Fitting an antibody to the helices and loops of a Fic family toxin

This site mixes greasy helical side chains with glutamines and exposed loop backbone, so a binder has to cover hydrophobic surface without stranding polar groups. The target was the toxin component of a Fic family toxin-antitoxin system from Actinacidiphila glaucinigra, and the binder was an antibody Fv. Structures and outcomes were computed, not measured, so every binding call is a prediction from a modeled interface.

Target sequence: MSNEQPDHLHLEVPWLLQLAEQITGDPQANDFGPLFAAVSRHSAVAMGRDVYGSLWLKAGALLETLSRLRTLEHSNRQFALMAAIAFLQVNGHSVNFPPKEAAILVRDVAEGDKSVVDAARALRDWAAT

Starting Fv: VH: QVQLQQSGAELVRPGTSVKISCKASGYPVTNLRRGWVKQRPGHGLEWIGDISLKNGKTNYNEKFKGKATLTADTSSSTAYMQLSSLTSEDSAVYFCATLLLLIMYWGQGTTLTVSS VL: DIQMTQSSSSFSVSLGDRTTITCKASEDILKFLAWFQQKPGNAPRLLISGASHLMTGVPSRFSGSGSGKDYTLSITSLQTEDVATYYCQQLLTTHYTFGGGTKLEIK

Predicted starting complex, target first:
């Protein structure tokens, strides 16, 4: 069945690697698996519909996957935040994240205290301001 | 690869208006916001505002409200900045810019000279 | 808006010497910091992204470091082609504000 989805631009593995290169110390990718998992998750379609039905849920899925699964030698939480921000930027949003609250969100998501839905709400509220 | 091409230099009289263009190429630039930056000698770089190519939504620096008007043509991936009621203070180099994967890409600049 | 401050507007430095240029943010910008080189008549040239990532084609004598609110650009073994104005820019939030620039001169 042809899929009439929202016009969201999804991240790809090469773009995620390019983002990782921007991190202090340029950590090596120890495991590419989480990159494929993040790409597959945020762009996933089931039963002809997006699994993550909003831009914000897709950003939250990127953030959760990359903050919880270790791709890089170090700085995976920063990488996860970079991926979420880059996803919103390529979809035309101005970024206006409060720095301390953004760092706390990533920590809480990485540690299991906040869900994809919690992340999506925070990201939406910050982009709107 | 992302490329931003701006319209050429302008020499104009005070009190008139000018419209500067910025055409983007390179995937996926059609969704990206297009920003504008003013540079005068001794004044550094100032963000004027930006516009979504997707829906035309603008975000202006308060300093430039009433001076700059941003518009876009999505079909040609071209953004425009109109500067109105020109004075010598508007003489500057104007850059367009866009942010892709946390990297700022710049146009070549457009020199505006406002001279009586 | 997050303010970006470059404490020196200009430096005079001898050829072959090391110099550093500093940039201070009004808030923690989480290493969302770029350094640009600009020569008269040209668009800014990106040197460093993410506070420390050296862009392809930029000489290895350039390096960046820092975190939180405090960032530095280092140039070792200064060359004549390094005479330029250097800007920092934060990329965490709109309006993606710039430092005031630091002009680097020889002698």

H: and L: mark the binder's heavy and light chains, each numbered sequentially, and unprefixed residues are the target's. Each round modified the best design so far, called the reference.

In round 1, the predicted binding call for H:L32F+L:G50L was a large loss. H:L32 in CDR-H1 had rested on V90, while L:G50 in CDR-L2 grazed Q22 and T24. The variant could not be placed reliably. Both substitutions added bulk, so crowding was plausible, but neither could be blamed alone.

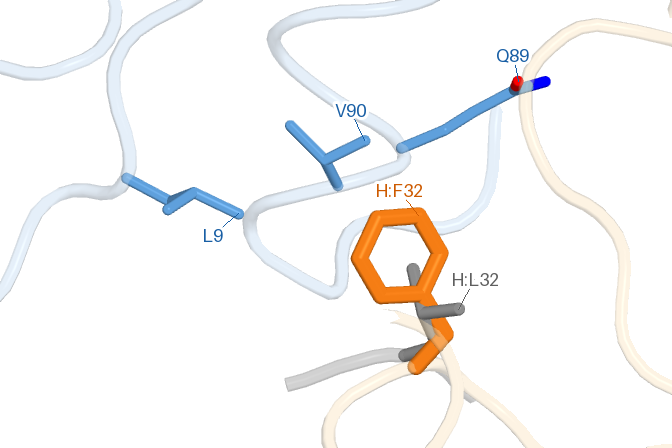
H:L32F overlaid on the reference pose, with the old side chain gray, the new one orange, and target L9, Q89 and V90 blue. These views use one predicted model apiece and draw its polar contacts as dashes; a bond that most other predictions lack is treated as absent in the text.

In round 2, our model estimated that H:Y105T greatly diminished binding. This CDR-H3 tyrosine had only brushed Q18, and threonine found no consistent partner. Yet contacts vanished elsewhere, including H:P28 against L9 and the L:S52 hydrogen bond to T24, suggesting that the ring helped support the binding loops.

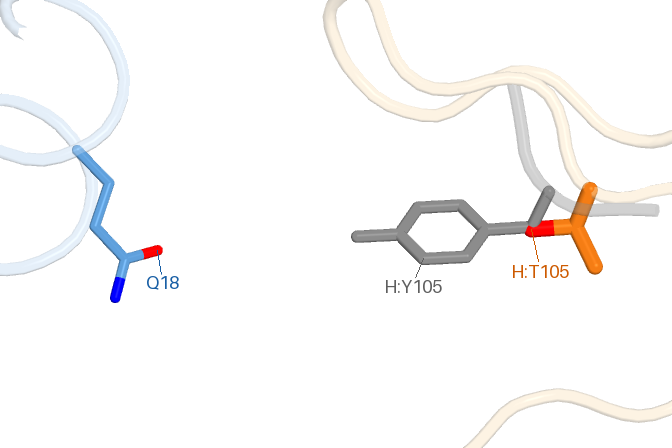
H:Y105T beside target Q18.

Predicted binding for H:L101H+L:S52T, in round 3, seemed far weaker than for the reference. H:L101 in CDR-H3 had lain against W15, its backbone bonded to Q22, and L:S52 in CDR-L2 had hydrogen-bonded to T24. No dependable pose emerged. A polar imidazole may have suited the tryptophan surface poorly, or threonine's extra methyl may have lacked room.

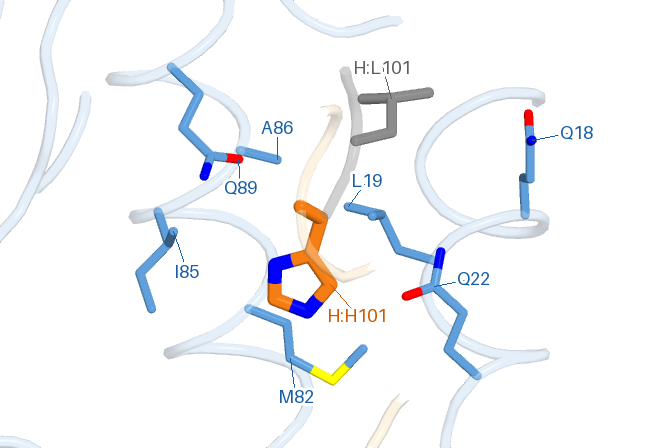
H:L101H among target Q18, L19, Q22, M82 and Q89.

In round 4, the computed call for L:S49L+L:S52Y was a heavy loss. Framework residue L:S49 had touched Q22, and L:S52 had bonded to T24. With both serines enlarged, the binding mode became uncertain, perhaps because this polar edge had little space to spare.

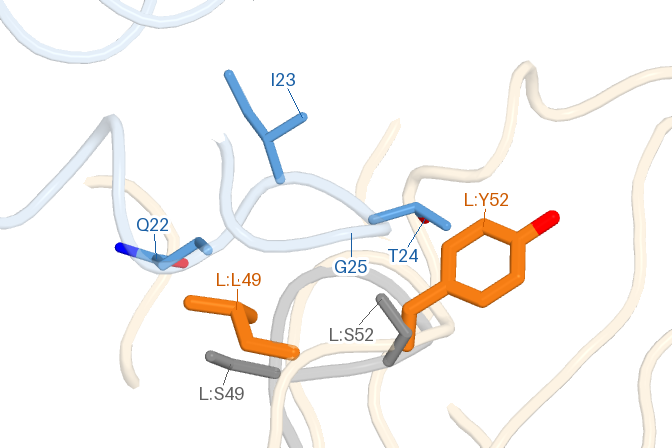
L:S49L+L:S52Y overlaid on the reference pose near target Q22, I23, T24 and G25.

Our model estimated that H:L99H, in round 5, diminished binding. The CDR-H3 leucine had leaned on Q89, which histidine scarcely reached. Nearby H:L101 lost both W15 and its backbone bond to Q22, and new contacts from CDR-H1 and CDR-H2 apparently did not compensate.

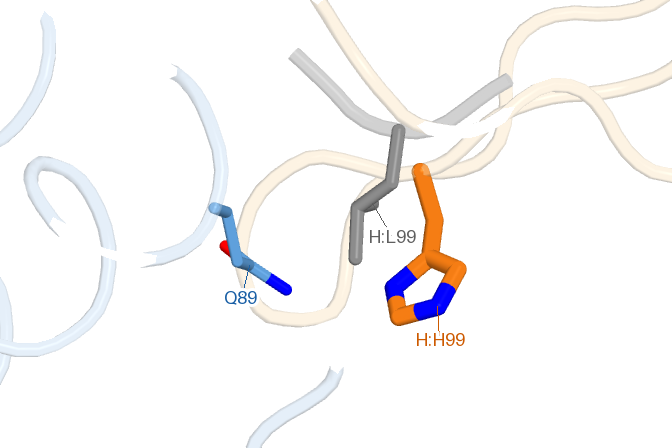
H:L99H beside target Q89.

In round 6, modeled binding for H:L101F+H:L102G seemed much weaker than for the reference. The two leucines had covered W15, L19 and M82 on the helices, and the variant had no convincing placement. Glycine removes a hydrophobic side chain and loosens the backbone, although the larger phenylalanine could also have been responsible.

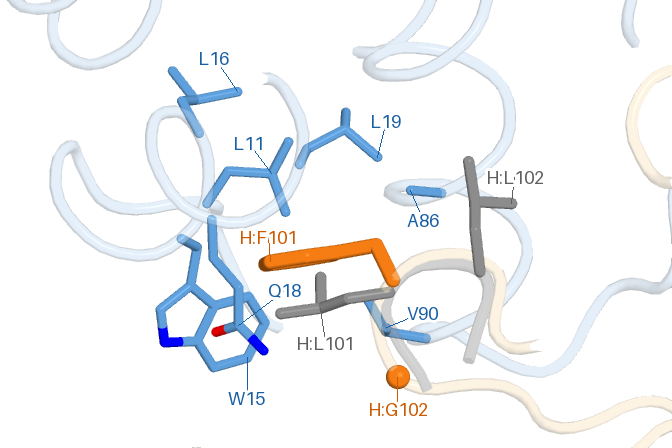
H:L101F+H:L102G near target W15, Q18, L19, A86 and V90.

The predicted call for H:R33A, in round 7, was a large loss. This CDR-H1 arginine had stretched along G92, H93 and S94, hydrogen-bonding to the serine. Alanine offers neither that reach nor a polar tip, which probably explained why no trustworthy pose remained. The starting design was still the reference.

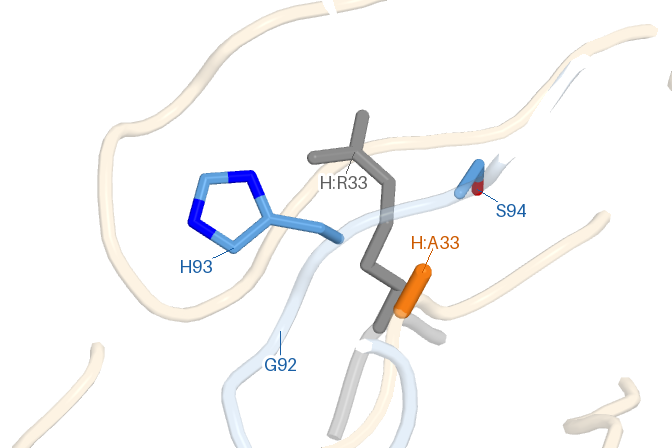
H:R33A beside target G92, H93 and S94.

In round 8, our model estimated that H:L102F+L:H95F boosted binding, and the pair was carried forward. H:F102 kept L19 and M82 and extended to I85 and A86. L:S49 gained a hydrogen bond to Q22, while H:R33 lost its bond to S94. Wider hydrophobic coverage may have helped, but so may L:F95 in CDR-L3, indirectly, since neither residue there consistently touched the target.

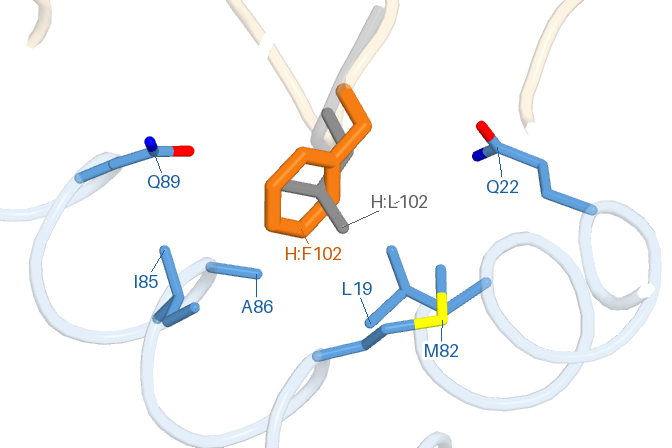
H:L102F among target L19, M82, I85 and A86.

Predicted binding for L:K31N, in round 9, seemed stronger than for the reference, which it replaced. The CDR-L1 lysine had simply rested against T24, whereas asparagine hydrogen-bonded to it as L:S52 gave up its own bond. A short neutral amide apparently suited this threonine better than a long charged chain.

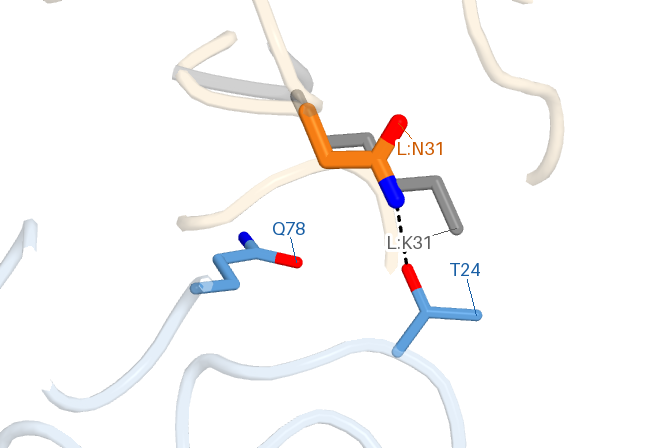
L:K31N near target T24 and Q78.

In round 10, the computed call for L:L92I was a gain, and it was kept. Both isomers contacted F97 and P99 from CDR-L3, so the differences lay elsewhere. L:L30 picked up P99, L:F32 picked up I85 and L:S52 regained its T24 bond, though L:T93 lost one to V95. Branching nearer the backbone may have reseated the light chain.

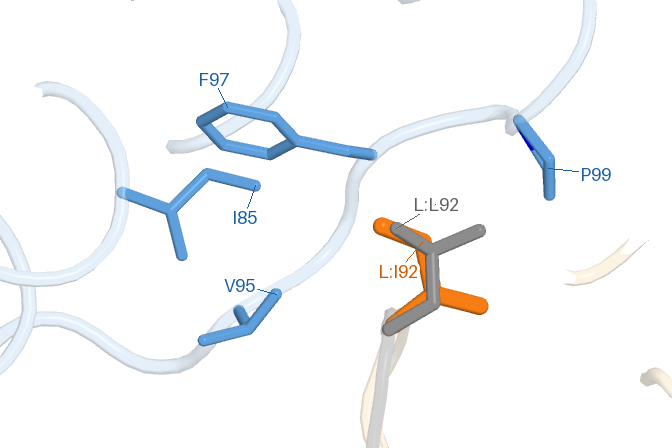
L:L92I near target I85, V95, F97 and P99.

Our model estimated that L:S52L, in round 11, sharply diminished binding. Without a hydroxyl, the position lost its hydrogen bond to T24 and made no lasting contact, and the L:N31 bond to T24 went too. This single substitution pointed to a preference for serine, consistent with rounds 3 and 4.

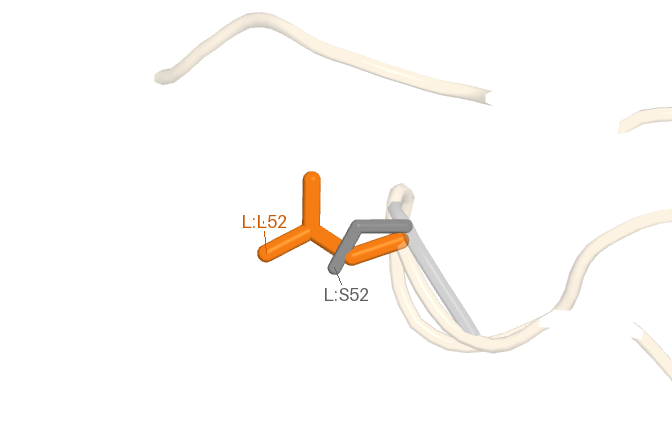
L:S52L with the old binder overlaid on the new pose and no target residue near enough to draw.

In round 12, predicted binding for H:R33Q+L:L30R seemed far weaker than for the reference. H:R33 had held the loop from G92 to S94, and L:L30 in CDR-L1 had covered P99 and A103. The Fv now sat differently, with H:Q33 against Q22 and L:R30 in a salt bridge to E12. That charge pair apparently could not replace the original fit.

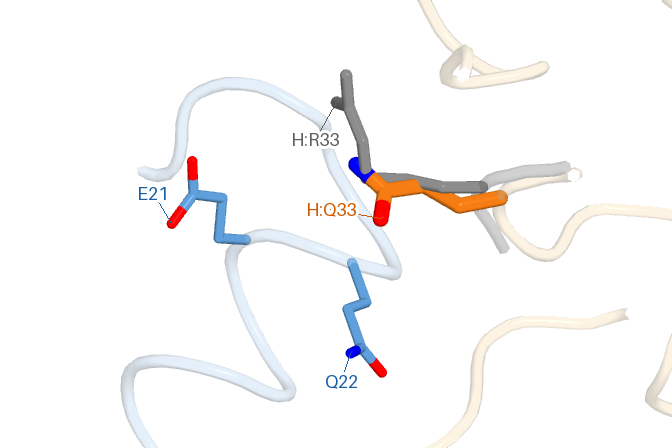
H:R33Q near target E21 and Q22, with the old binder overlaid on the new pose.

The modeled call for L:T94Q, in round 13, was essentially no change, and the reference stood. Either CDR-L3 residue touched N96 and made a backbone-to-backbone hydrogen bond with V95, an interaction that presumably depended little on the side chain.

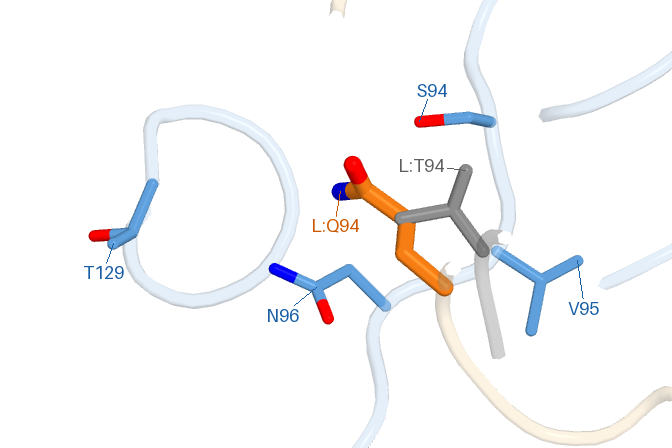
L:T94Q near target S94, V95, N96 and T129.

In round 14, our model estimated that H:N31R+H:N59V+H:F102L boosted binding, and all three were kept. H:R31 in CDR-H1 preserved the backbone bond to G92 while lying against L9 and reaching the P6 backbone with a hydrogen bond. H:V59 in CDR-H2 only skimmed S94, as asparagine had. The restored H:L102 surrendered I85 and A86, so the ring from round 8 was not essential here. Arginine's reach was the most visible explanation, but no variant isolated it.

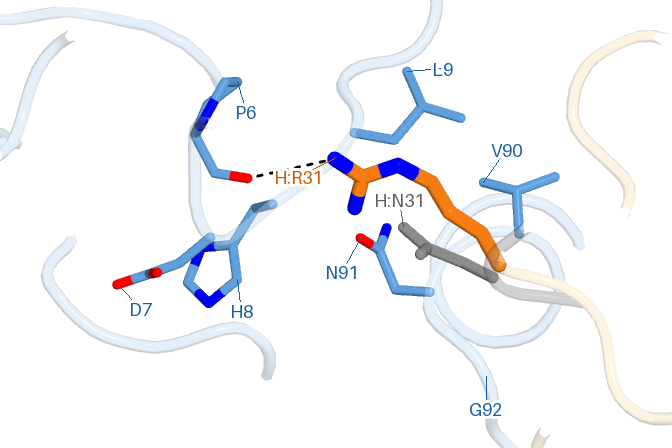
H:N31R near target P6, L9, V90 and G92.

That variant was the overall best, with a confidently modeled interface and predicted binding far better than at the start. It carried H:N31R+H:N59V+L:K31N+L:L92I+L:H95F.

Final Fv: VH: QVQLQQSGAELVRPGTSVKISCKASGYPVTRLRRGWVKQRPGHGLEWIGDISLKNGKTVYNEKFKGKATLTADTSSSTAYMQLSSLTSEDSAVYFCATLLLLIMYWGQGTTLTVSS VL: DIQMTQSSSSFSVSLGDRTTITCKASEDILNFLAWFQQKPGNAPRLLISGASHLMTGVPSRFSGSGSGKDYTLSITSLQTEDVATYYCQQLITTFYTFGGGTKLEIK

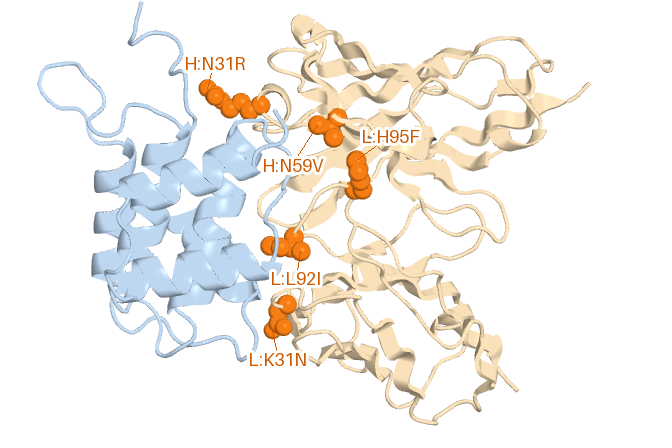
The final complex, with the target pale blue, the binder pale orange and side chains that differ from the start as orange spheres.

Overall, the predictions favored a hydrophobic center: leucines at H:99 and H:101 against Q89 and W15, leucine or phenylalanine at H:102 over L19 and M82, and L:F32 on M82 and I85, with L:I92 and L:L30 around P99. At the rim they favored long hydrogen-bond donors, H:R33 and probably H:R31, along the G92 loop, and small polar residues, L:N31, L:S49 and L:S52, facing Q22 and T24. CDR-L3 paired with the target's backbone at V95 and F97, and L:94 tolerated glutamine. They argued against truncating H:R33 or H:Y105, putting histidine among the CDR-H3 leucines, and enlarging the serines that face Q22 and T24.